Engineer: What surface does this antibody Fv cover on its target, a DUF4325 domain-containing protein?

The target is: MVEFKFSQFGTNFGSSDMGAKIRQQLRPLLDNDEKVVLDFTGVNVVTNSFADECIAKLLLEMPLDDLKKHTTFRGLNPLAERSVLVALQRRYKVIRKQVKI

The starting Fv is: VH: DVQLQESGPSLVKPSQTLSLTCSVTGDSVTSRSWSWIRKFPGNRLEYMGYVTKYGKLDYNPSLKSRISITRDTSKNQYYLDLNSVTTEDTATYYCANHAGTYWGQGTLVTVSA VL: DIVLTQSPATLSVTPGNSVSLSCRASQSVFQYLHWYQQKSHESPRLLIKYASRRVSGIPSRFRGRGRGTRFRLSINSVETEDFGMYFCQQVLDDPLTFGGGTKLEIK

Predicted structure:
Amino acid sequence: MVEFKFSQFGTNFGSSDMGAKIRQQLRPLLDNDEKVVLDFTGVNVVTNSFADECIAKLLLEMPLDDLKKHTTFRGLNPLAERSVLVALQRRYKVIRKQVKI
Amino acid sequence: DVQLQESGPSLVKPSQTLSLTCSVTGDSVTSRSWSWIRKFPGNRLEYMGYVTKYGKLDYNPSLKSRISITRDTSKNQYYLDLNSVTTEDTATYYCANHAGTYWGQGTLVTVSA
Amino acid sequence: DIVLTQSPATLSVTPGNSVSLSCRASQSVFQYLHWYQQKSHESPRLLIKYASRRVSGIPSRFRGRGRGTRFRLSINSVETEDFGMYFCQQVLDDPLTFGGGTKLEIK
């Protein structure tokens, strides 16, 4: 199990560009089949656009069940947690619709 | 016990395609992420790229126009193709799992006219 | 690309003495750095994960430390089987990169 501390990059996460950069750093760790602790302790703001770009877009590379198995969240405040959950739910629905087509 | 073994030609001419096979035993090729790494003369290591257990590819940008990594689940193998080689591609090539815990023995490939 | 600079390039040591190998990153990789050993005619062997976590089966004389841009691998009481090349690898930012290596040789 390995920790990924988001507070190393800042306390307010609002941009898609930041989300994409951090996602690229998460991918090598997740691809080792090691469980990753996504640690948001000390993070104040997580917008929907950051949550989608950084976290939810991981669903383009792995199934939701495997993302759940390889990650656990820590230290999300209630608003940040909602942003992450909403982003994951929306991306999952879009992916399921694309498979049906 | 997971074991990896590289196979392929030891000599390739410039402008040709270098093709290597990694045979995997003790695990399924679809159960892990798998890498190609090379070691140049002078002991410089380069991470060439990997394929995830879901089939997604991640190539070193310096090689992206020339590299291809593929898998064959029925043979339990994965492959490296490196196009348009030059003498600068002379190296020992290793297959390994992405985490770096299992490595093949390495195969020296010389690119020479 | 994140450049890893290892020093010294060569380190001569009498068995029984202790050594320390350096790895410096061109930008912070936090703790996301691994150490490998490669003996003559062998494949690389993963020693240390995430700066300080020894891989199962690695002797306790191997110890990693560091964070950010400066990392060290210590070998207490070097044994004859320890001679060879040592490489650091950053595992934070694509493309993943290796240091240039330190050769540990008998004095």
């Amino acid at each position: 199990m390995v920790e990924f501390k988001f507070s190393q990059f800042g306390t307010n996460f609002g941009s898609s560009d930041m989300g994409a950069k951090i996602r690229q750093q998460l991918r090598p760790l997740l691809d080792n089949d090691e469980k990753v602790v996504l640690d948001f302790t000390g993070v104040n703001v997580v917008t929907n656009s950051f949550a989608d770009e950084c976290i939810a877009k991981l669903l383009l590379e792995m199934p939701l069940d495997d993302l759940k198995k390889h990650t656990t969240f820590r230290g999300l405040n209630p608003l940040a947690e909602r942003s992450v959950l909403v982003a994951l739910q929306r991306r999952y629905k879009v992916i399921r619709k694309q498979v049906k087509i | 016990d997971v074991q990896l073994q590289e196979s392929g030609p030891s000599l390739v001419k410039p402008s040709q395609t270098l093709s290597l096979t990694c045979s995997v035993t003790g695990d399924s090729v679809t159960s892990r992420s798998w890498s190609w790494i090379r070691k140049f003369p002078g002991n410089r290591l380069e991470y060439m790229g990997y394929v995830t257990k879901y089939g997604k590819l991640d190539y070193n940008p310096s090689l992206k126009s020339r590299i291809s990594i593929t898998r064959d689940t029925s043979k339990n193998q994965y492959y490296l193709d490196l196009n348009s080689v030059t003498t600068e591609d002379t190296a020992t090539y290793y297959c390994a799992n992405h985490a770096g815990t299992y490595w093949g023995q390495g195969t020296l490939v010389t690119v020479s006219a | 690309d994140i450049v890893l600079t290892q020093s010294p390039a060569t380190l001569s040591v009498t068995p029984g003495n202790s050594v320390s190998l350096s790895c410096r990153a061109s930008q912070s990789v936090f703790q996301y750095l691994h150490w490998y050993q490669q003996k003559s005619h062998e494949s690389p062997r993963l020693l240390i994960k995430y700066a300080s976590r020894r891989v199962s089966g690695i002797p306790s004389r191997f110890r990693g430390r560091g964070r950010g841009t400066r990392f060290r691998l210590s070998i207490n009481s070097v044994e004859t089987e320890d001679f060879g090349m040592y490489f650091c690898q950053q595992v934070l930012d694509d493309p993943l990169t290796f240091g240039g290596g330190t050769k540990l040789e008998i004095k």

Analyst: It covers the helix from Q25 to D31, the acidic loop after it, the N-terminal region and a patch from E61 to D66. Binder residues carry HC or LC, for heavy or light chain; unprefixed residues are the target's, and numbering is sequential along each chain. Every structure and outcome here comes from computed models of the complex, not from measurement.

Engineer: What happens with HC H98F + LC Q31Y?

Analyst: This mutant scores far below the start. HC H98 and LC Q31 originally hydrogen-bond to the backbones of P28 and E3, respectively. Phenylalanine cannot make such a bond, but without a reliable placement for the mutant, neither swap can be singled out.

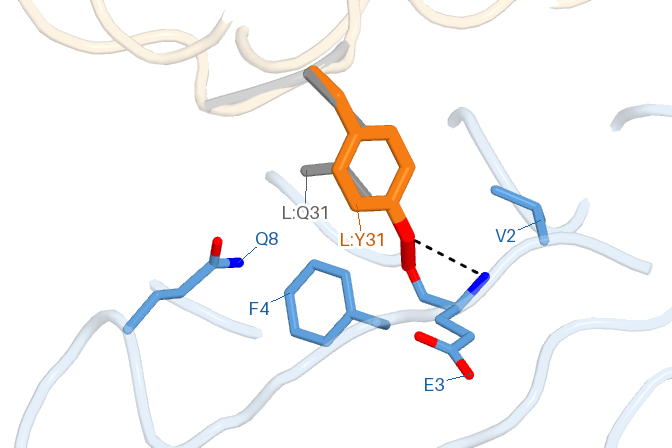
LC Q31Y near E3 and F4, with the old side chain gray, the new one orange and target residues blue. Throughout, dashed lines are the polar contacts of just the one model drawn; the text counts only contacts that most of the models share.

Engineer: And HC Y50M + HC Y54R + LC L92I?

Analyst: The calculation strongly disfavors it. In CDR-H2, HC Y50 hydrogen-bonds to D31, and HC Y54 to D66 while covering M62 and P63; LC L92 rests against Q25. Losing both aromatic rings may matter, though the new contacts are uncertain.

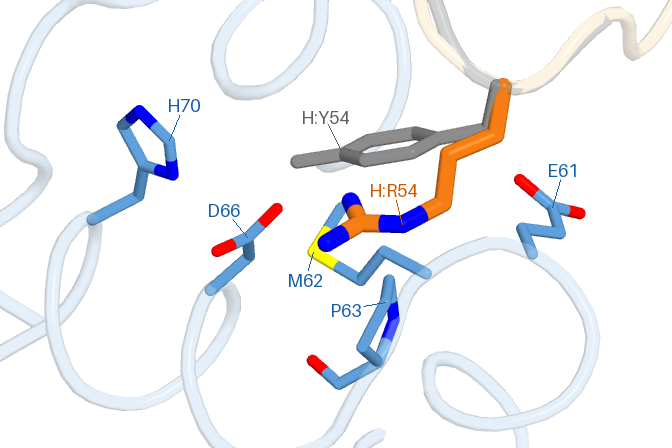
HC Y54R, overlaid on the earlier pose, near M62, P63 and D66.

Engineer: How about HC A99M + LC F30I?

Analyst: It is predicted to be very damaging. HC A99 nestles against N32, bonding through its backbone, and LC F30 lies against Q8 and F9. Methionine might crowd the first site and isoleucine underfill the second, but no dependable pose emerges.

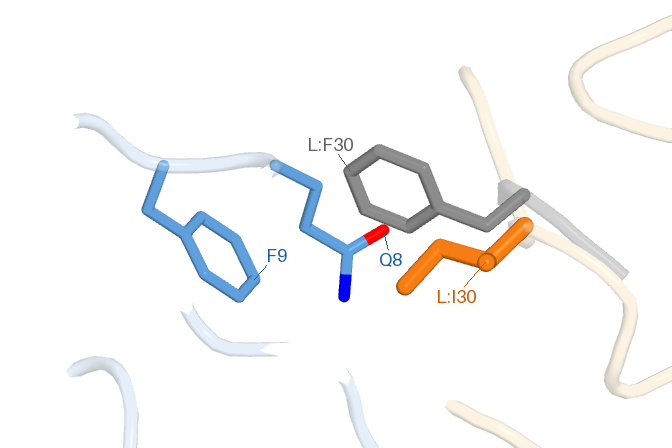
LC F30I beside Q8 and F9.

Engineer: What of HC A99N + LC Y50N?

Analyst: That scores far below the start, with its placement unresolved. Asparagine enlarges the residue facing N32, while in CDR-L2 it replaces a ring covering V2 and L29, plausibly a poor trade against hydrophobic side chains.

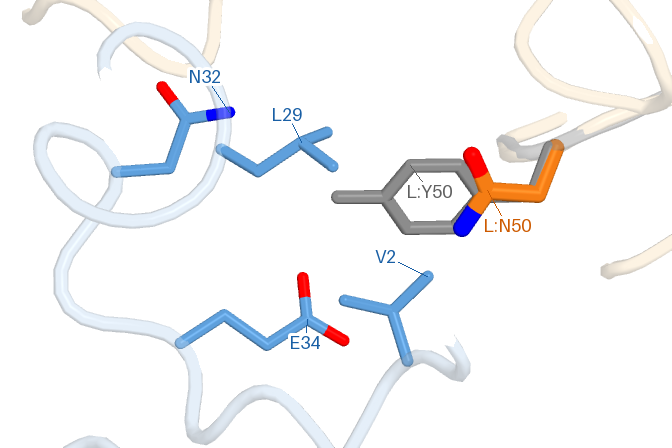
LC Y50N, overlaid on the earlier pose, near V2 and L29.

Engineer: And HC R32V + HC H98P?

Analyst: The pair is heavily disfavored. HC R32 only grazes D33, whereas HC H98 bonds to P28 and touches D31. Proline cannot donate that bond and may reshape CDR-H3, although the model is too uncertain to show it.

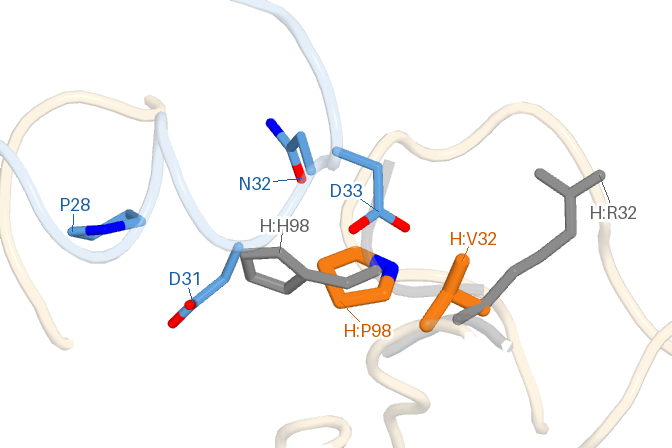
HC H98P + HC R32V, overlaid on the earlier pose, near P28, D31 and D33.

Engineer: What does HC K56R + LC F30I + LC Q31Y do?

Analyst: It also scores far below the start. The swaps alter contacts with E61, with Q8 and F9, and with the E3 backbone, respectively. No trustworthy pose shows what replaces them, so the cause stays open.

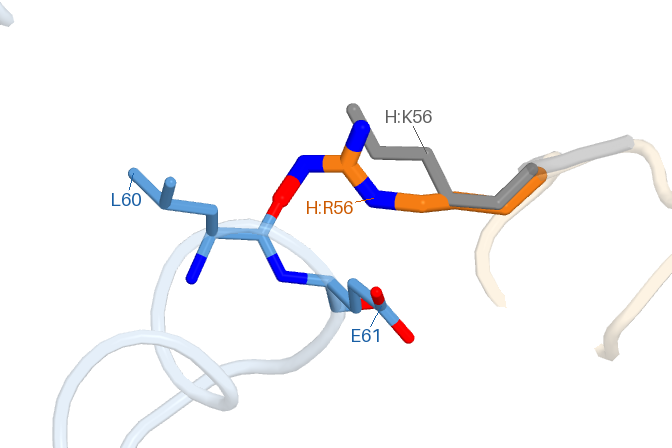
HC K56R beside L60 and E61.

Engineer: How does LC Y32R + LC D94K fare?

Analyst: It is predicted to be tolerated, about level with the start, and is not kept. LC R32 retains the L29 contact but leaves E3 and F4, bonding to the Q25 backbone. LC K94 gives up the salt bridge to R27, and hydrogen bonds vanish elsewhere too. The contacts do not explain why this costs so little.

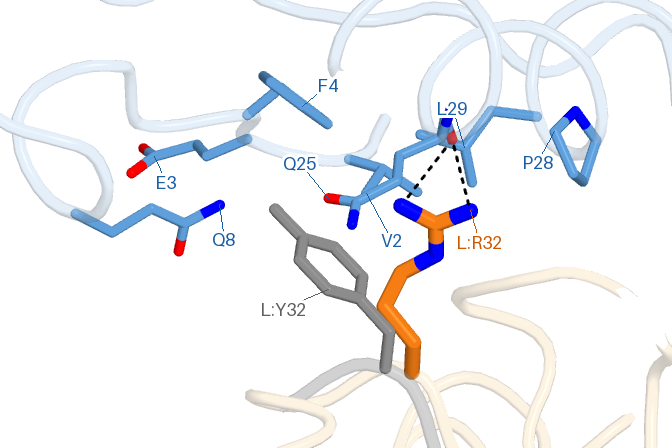
LC Y32R among E3, F4, Q25 and L29.

Engineer: And HC Y50E + HC L57Y + LC F30L?

Analyst: The prediction is severe damage, with no settled pose. Glutamate replaces a hydrogen-bond partner of D31 and may repel it. HC L57 originally just brushes R27, and LC F30L removes the ring against Q8 and F9.

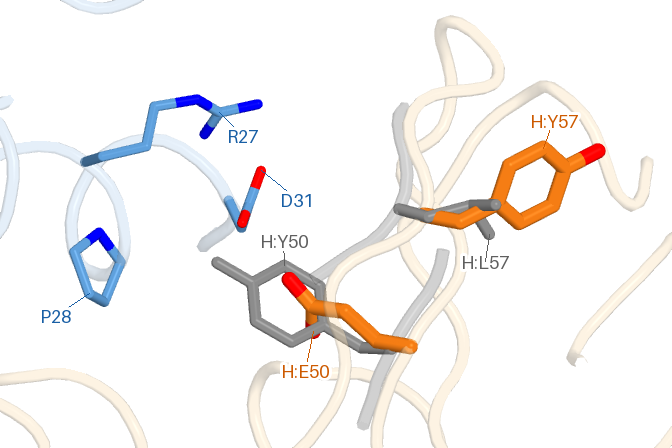
HC Y50E + HC L57Y near R27 and D31.

Engineer: What about HC K53R + HC D58Y + LC R53K?

Analyst: This is favored and becomes the best design so far. HC K53 only skims D66 and H70, but arginine forms a salt bridge with D33 and bonds to the N32 backbone. HC Y58 trades a salt bridge with R27 for packing against it and a hydrogen bond to E61. LC K53 loses the bonds to M1 and E34, so the CDR-H2 gains may outweigh that loss.

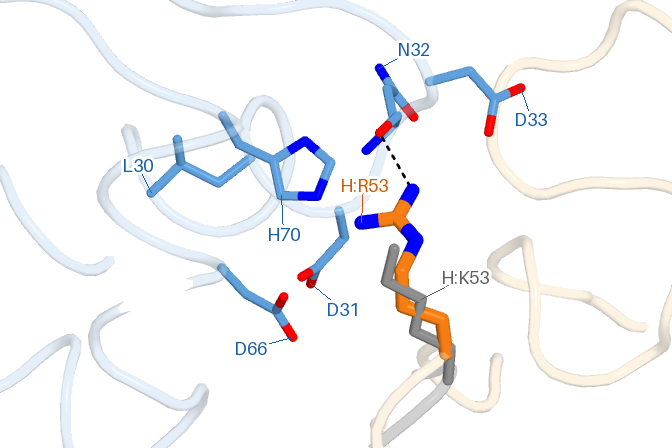
HC K53R near N32, D33, D66 and H70.

Engineer: From there, HC Y54G + LC F30W?

Analyst: It scores far below the best design so far. LC W30 still meets Q8 and F9, but glycine abandons M62, P63 and D66, and HC R53 shifts from D33 to D66. The uncovered patch is a likely cause, though not an isolated one.

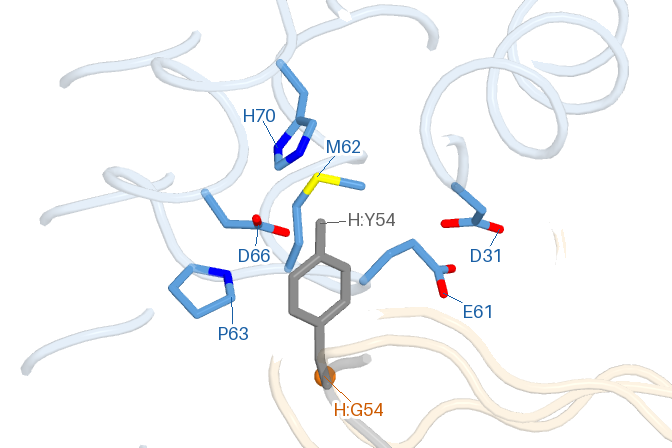
HC Y54G beside M62, P63 and D66.

Engineer: And HC Y54R + HC A99P + LC Y32S?

Analyst: The calculation disfavors it sharply and cannot place it reliably. It removes the tyrosine on M62 and P63 and the one on F4 and L29, and puts proline beside N32. Lost hydrophobic packing may contribute.

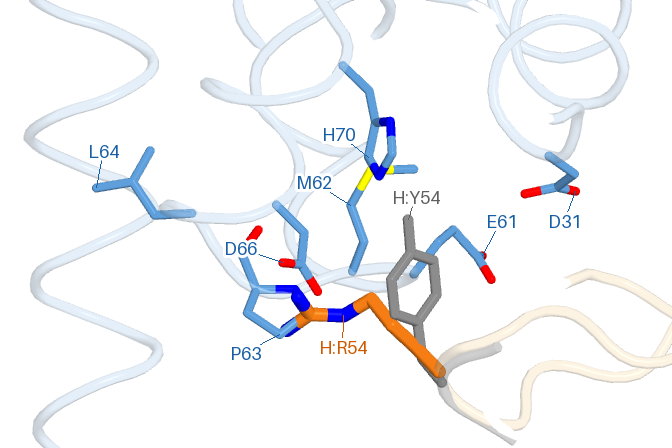
HC Y54R, overlaid on the earlier pose, facing M62, P63 and D66.

Engineer: What comes of HC R32L + HC Y58R + LC Y32E?

Analyst: It is predicted to be damaging. HC L32 touches D33 without the former salt bridge. HC R58 pairs with D31 and E61, but sits near the positive R27. LC E32 loses the E3 backbone bond and the packing against F4 and L29, a nonpolar patch that probably suits a carboxylate poorly.

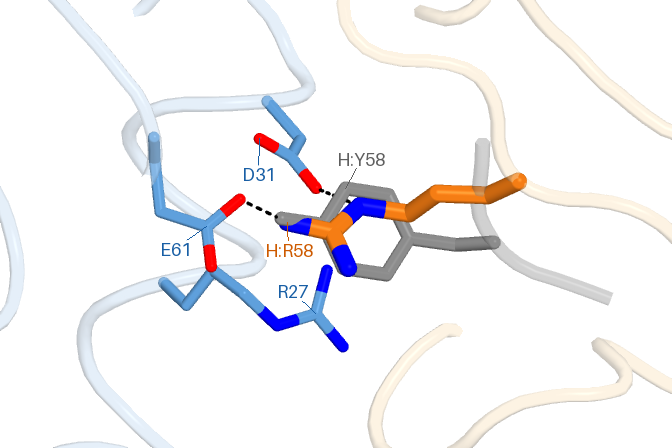
HC Y58R among R27, D31 and E61.

Engineer: How about HC H98F + LC D93Q?

Analyst: It scores above the best design so far, and both swaps carry forward. HC F98 gives up histidine's hydrogen bond, by now to N32, and lies across P28, D31 and N32. LC Q93 turns a simple contact with Q25 into a hydrogen bond. HC H98F also appears in the disfavored mutant with LC Q31Y, so its companions or background seem to matter.

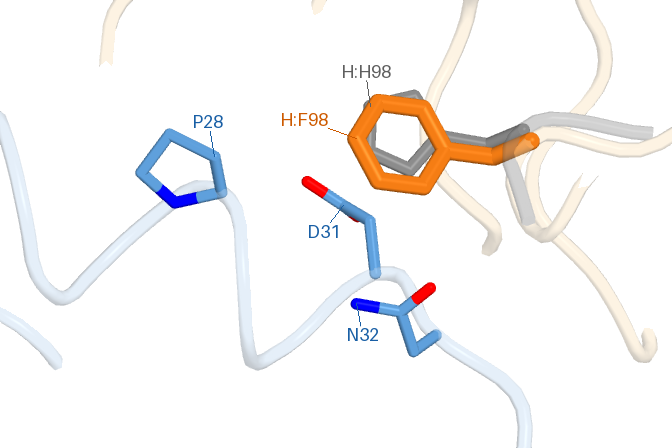
HC H98F beside P28, D31 and N32.

Engineer: And HC Y50R + HC N97T + HC A99R?

Analyst: That combination is disfavored. HC R50 gains a salt bridge with D31 but drops the bond to R27, HC T97 loses the bond to D33, and HC R99 reaches N32 and E34. HC R32 also loses its salt bridge to D33. Extra positive charge apparently fails to repay the disrupted network.

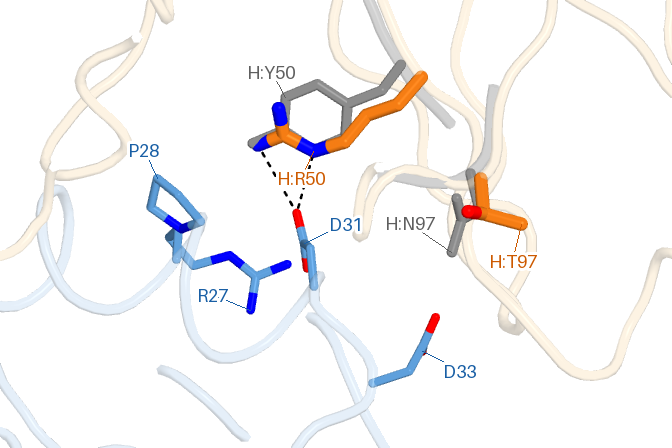
HC Y50R + HC N97T near R27, D31 and D33.

Engineer: What does HC Y50I + HC Y58L give?

Analyst: It scores below the best design so far. Isoleucine touches D31 and leucine touches R27, but both tyrosines' hydrogen bonds to R27 are gone, as is that from HC Y58 to E61. This charged patch seems to want polar tips as well as packing.

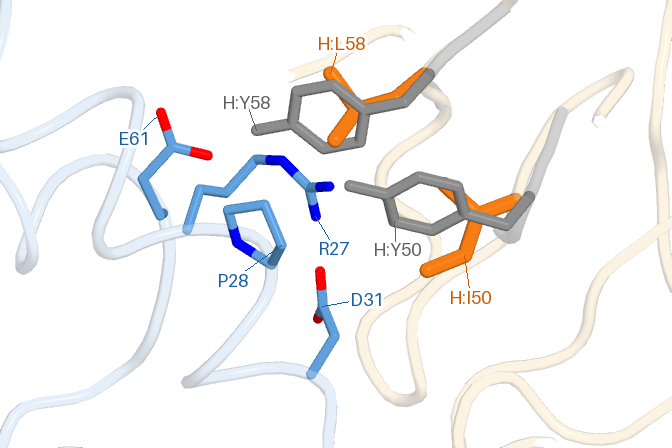
HC Y50I + HC Y58L near R27, D31 and E61.

Engineer: And HC S33A + HC F98V + LC V91L?

Analyst: These are predicted to be advantageous, and all are kept. HC A33 loses serine's hydrogen bond but stays against D31, and HC V98 narrows its contacts to D31. The longer LC L91 settles against L29, which valine hardly reaches. Meanwhile HC R53 moves from N32 and D33 to L30, D66 and H70. Better hydrophobic fit or that rearrangement could explain the gain.

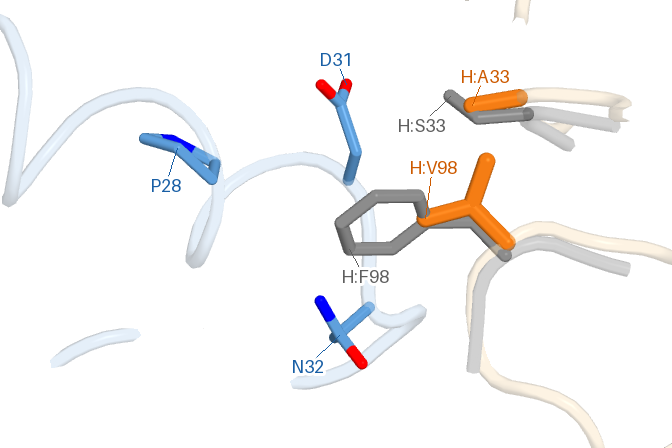
HC F98V + HC S33A beside P28, D31 and N32.

Engineer: What about HC A33M + LC D94S?

Analyst: The calculation strongly disfavors this mutant. Methionine adds contact with L30 and a backbone bond to D31, but serine loses the salt bridge to R27, and HC Y50 lets go of R27 too. Since the mutant containing LC D94K is tolerated without that bridge, methionine's bulk may be part of the problem.

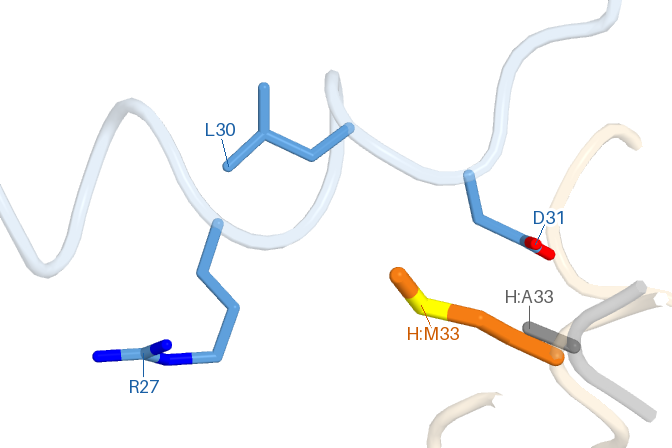
HC A33M near R27, L30 and D31.

Engineer: And LC Y32H + LC L91V + LC L92F?

Analyst: It scores far below the best design so far. LC H32 keeps E3, F4 and L29 but loses V2, and LC V91 retreats from L29, while LC F92 adds F9 to its Q25 contact. The bonds from HC R53 to D66 and LC Q31 to E3 also disappear, suggesting a wider disturbance of the fit.

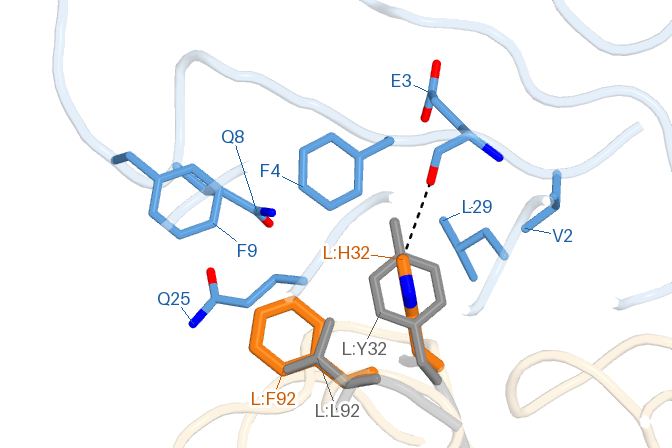
LC Y32H + LC L92F among V2, F4, F9, Q25 and L29.

Engineer: Which design is best overall?

Analyst: The one carrying HC S33A + HC K53R + HC D58Y + HC H98V + LC R53K + LC V91L + LC D93Q. It scores far above the start, with a confidently predicted interface.

Its sequence is: VH: DVQLQESGPSLVKPSQTLSLTCSVTGDSVTSRAWSWIRKFPGNRLEYMGYVTRYGKLYYNPSLKSRISITRDTSKNQYYLDLNSVTTEDTATYYCANVAGTYWGQGTLVTVSA VL: DIVLTQSPATLSVTPGNSVSLSCRASQSVFQYLHWYQQKSHESPRLLIKYASKRVSGIPSRFRGRGRGTRFRLSINSVETEDFGMYFCQQLLQDPLTFGGGTKLEIK

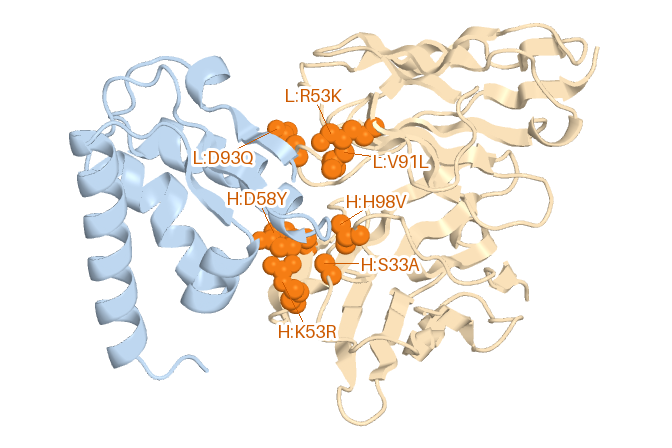
The final complex, with the target pale blue, the binder pale orange and side chains that differ from the start as orange spheres.

Engineer: So what does this target want from a binder?

Analyst: The swaps come in groups, so individual preferences are inferences. The predictions favor aromatic and aliphatic cover over V2, F4, F9 and L29, supplied by LC F30, LC Y32, LC Y50 and LC L91, with hydrogen bonds from LC Q31 to the E3 backbone and from LC Q93 to Q25.

On the charged side, they favor tyrosines: HC Y50 at R27, HC Y58 between R27 and E61, and HC Y54 over P63 and D66. Complementary charges surround these, with HC R32 at D33, HC R53 at D66, LC K49 at E34 and LC D94 at R27. Against D31 and N32, the favored design has the compact HC A33, HC V98 and HC A99.

The predictions argue against combinations that strip the CDR-H2 tyrosines, replace LC F30, enlarge HC A33 or HC A99, or put like charges beside R27 or D31. A new salt bridge does not assure a gain when existing packing and hydrogen bonds are lost with it.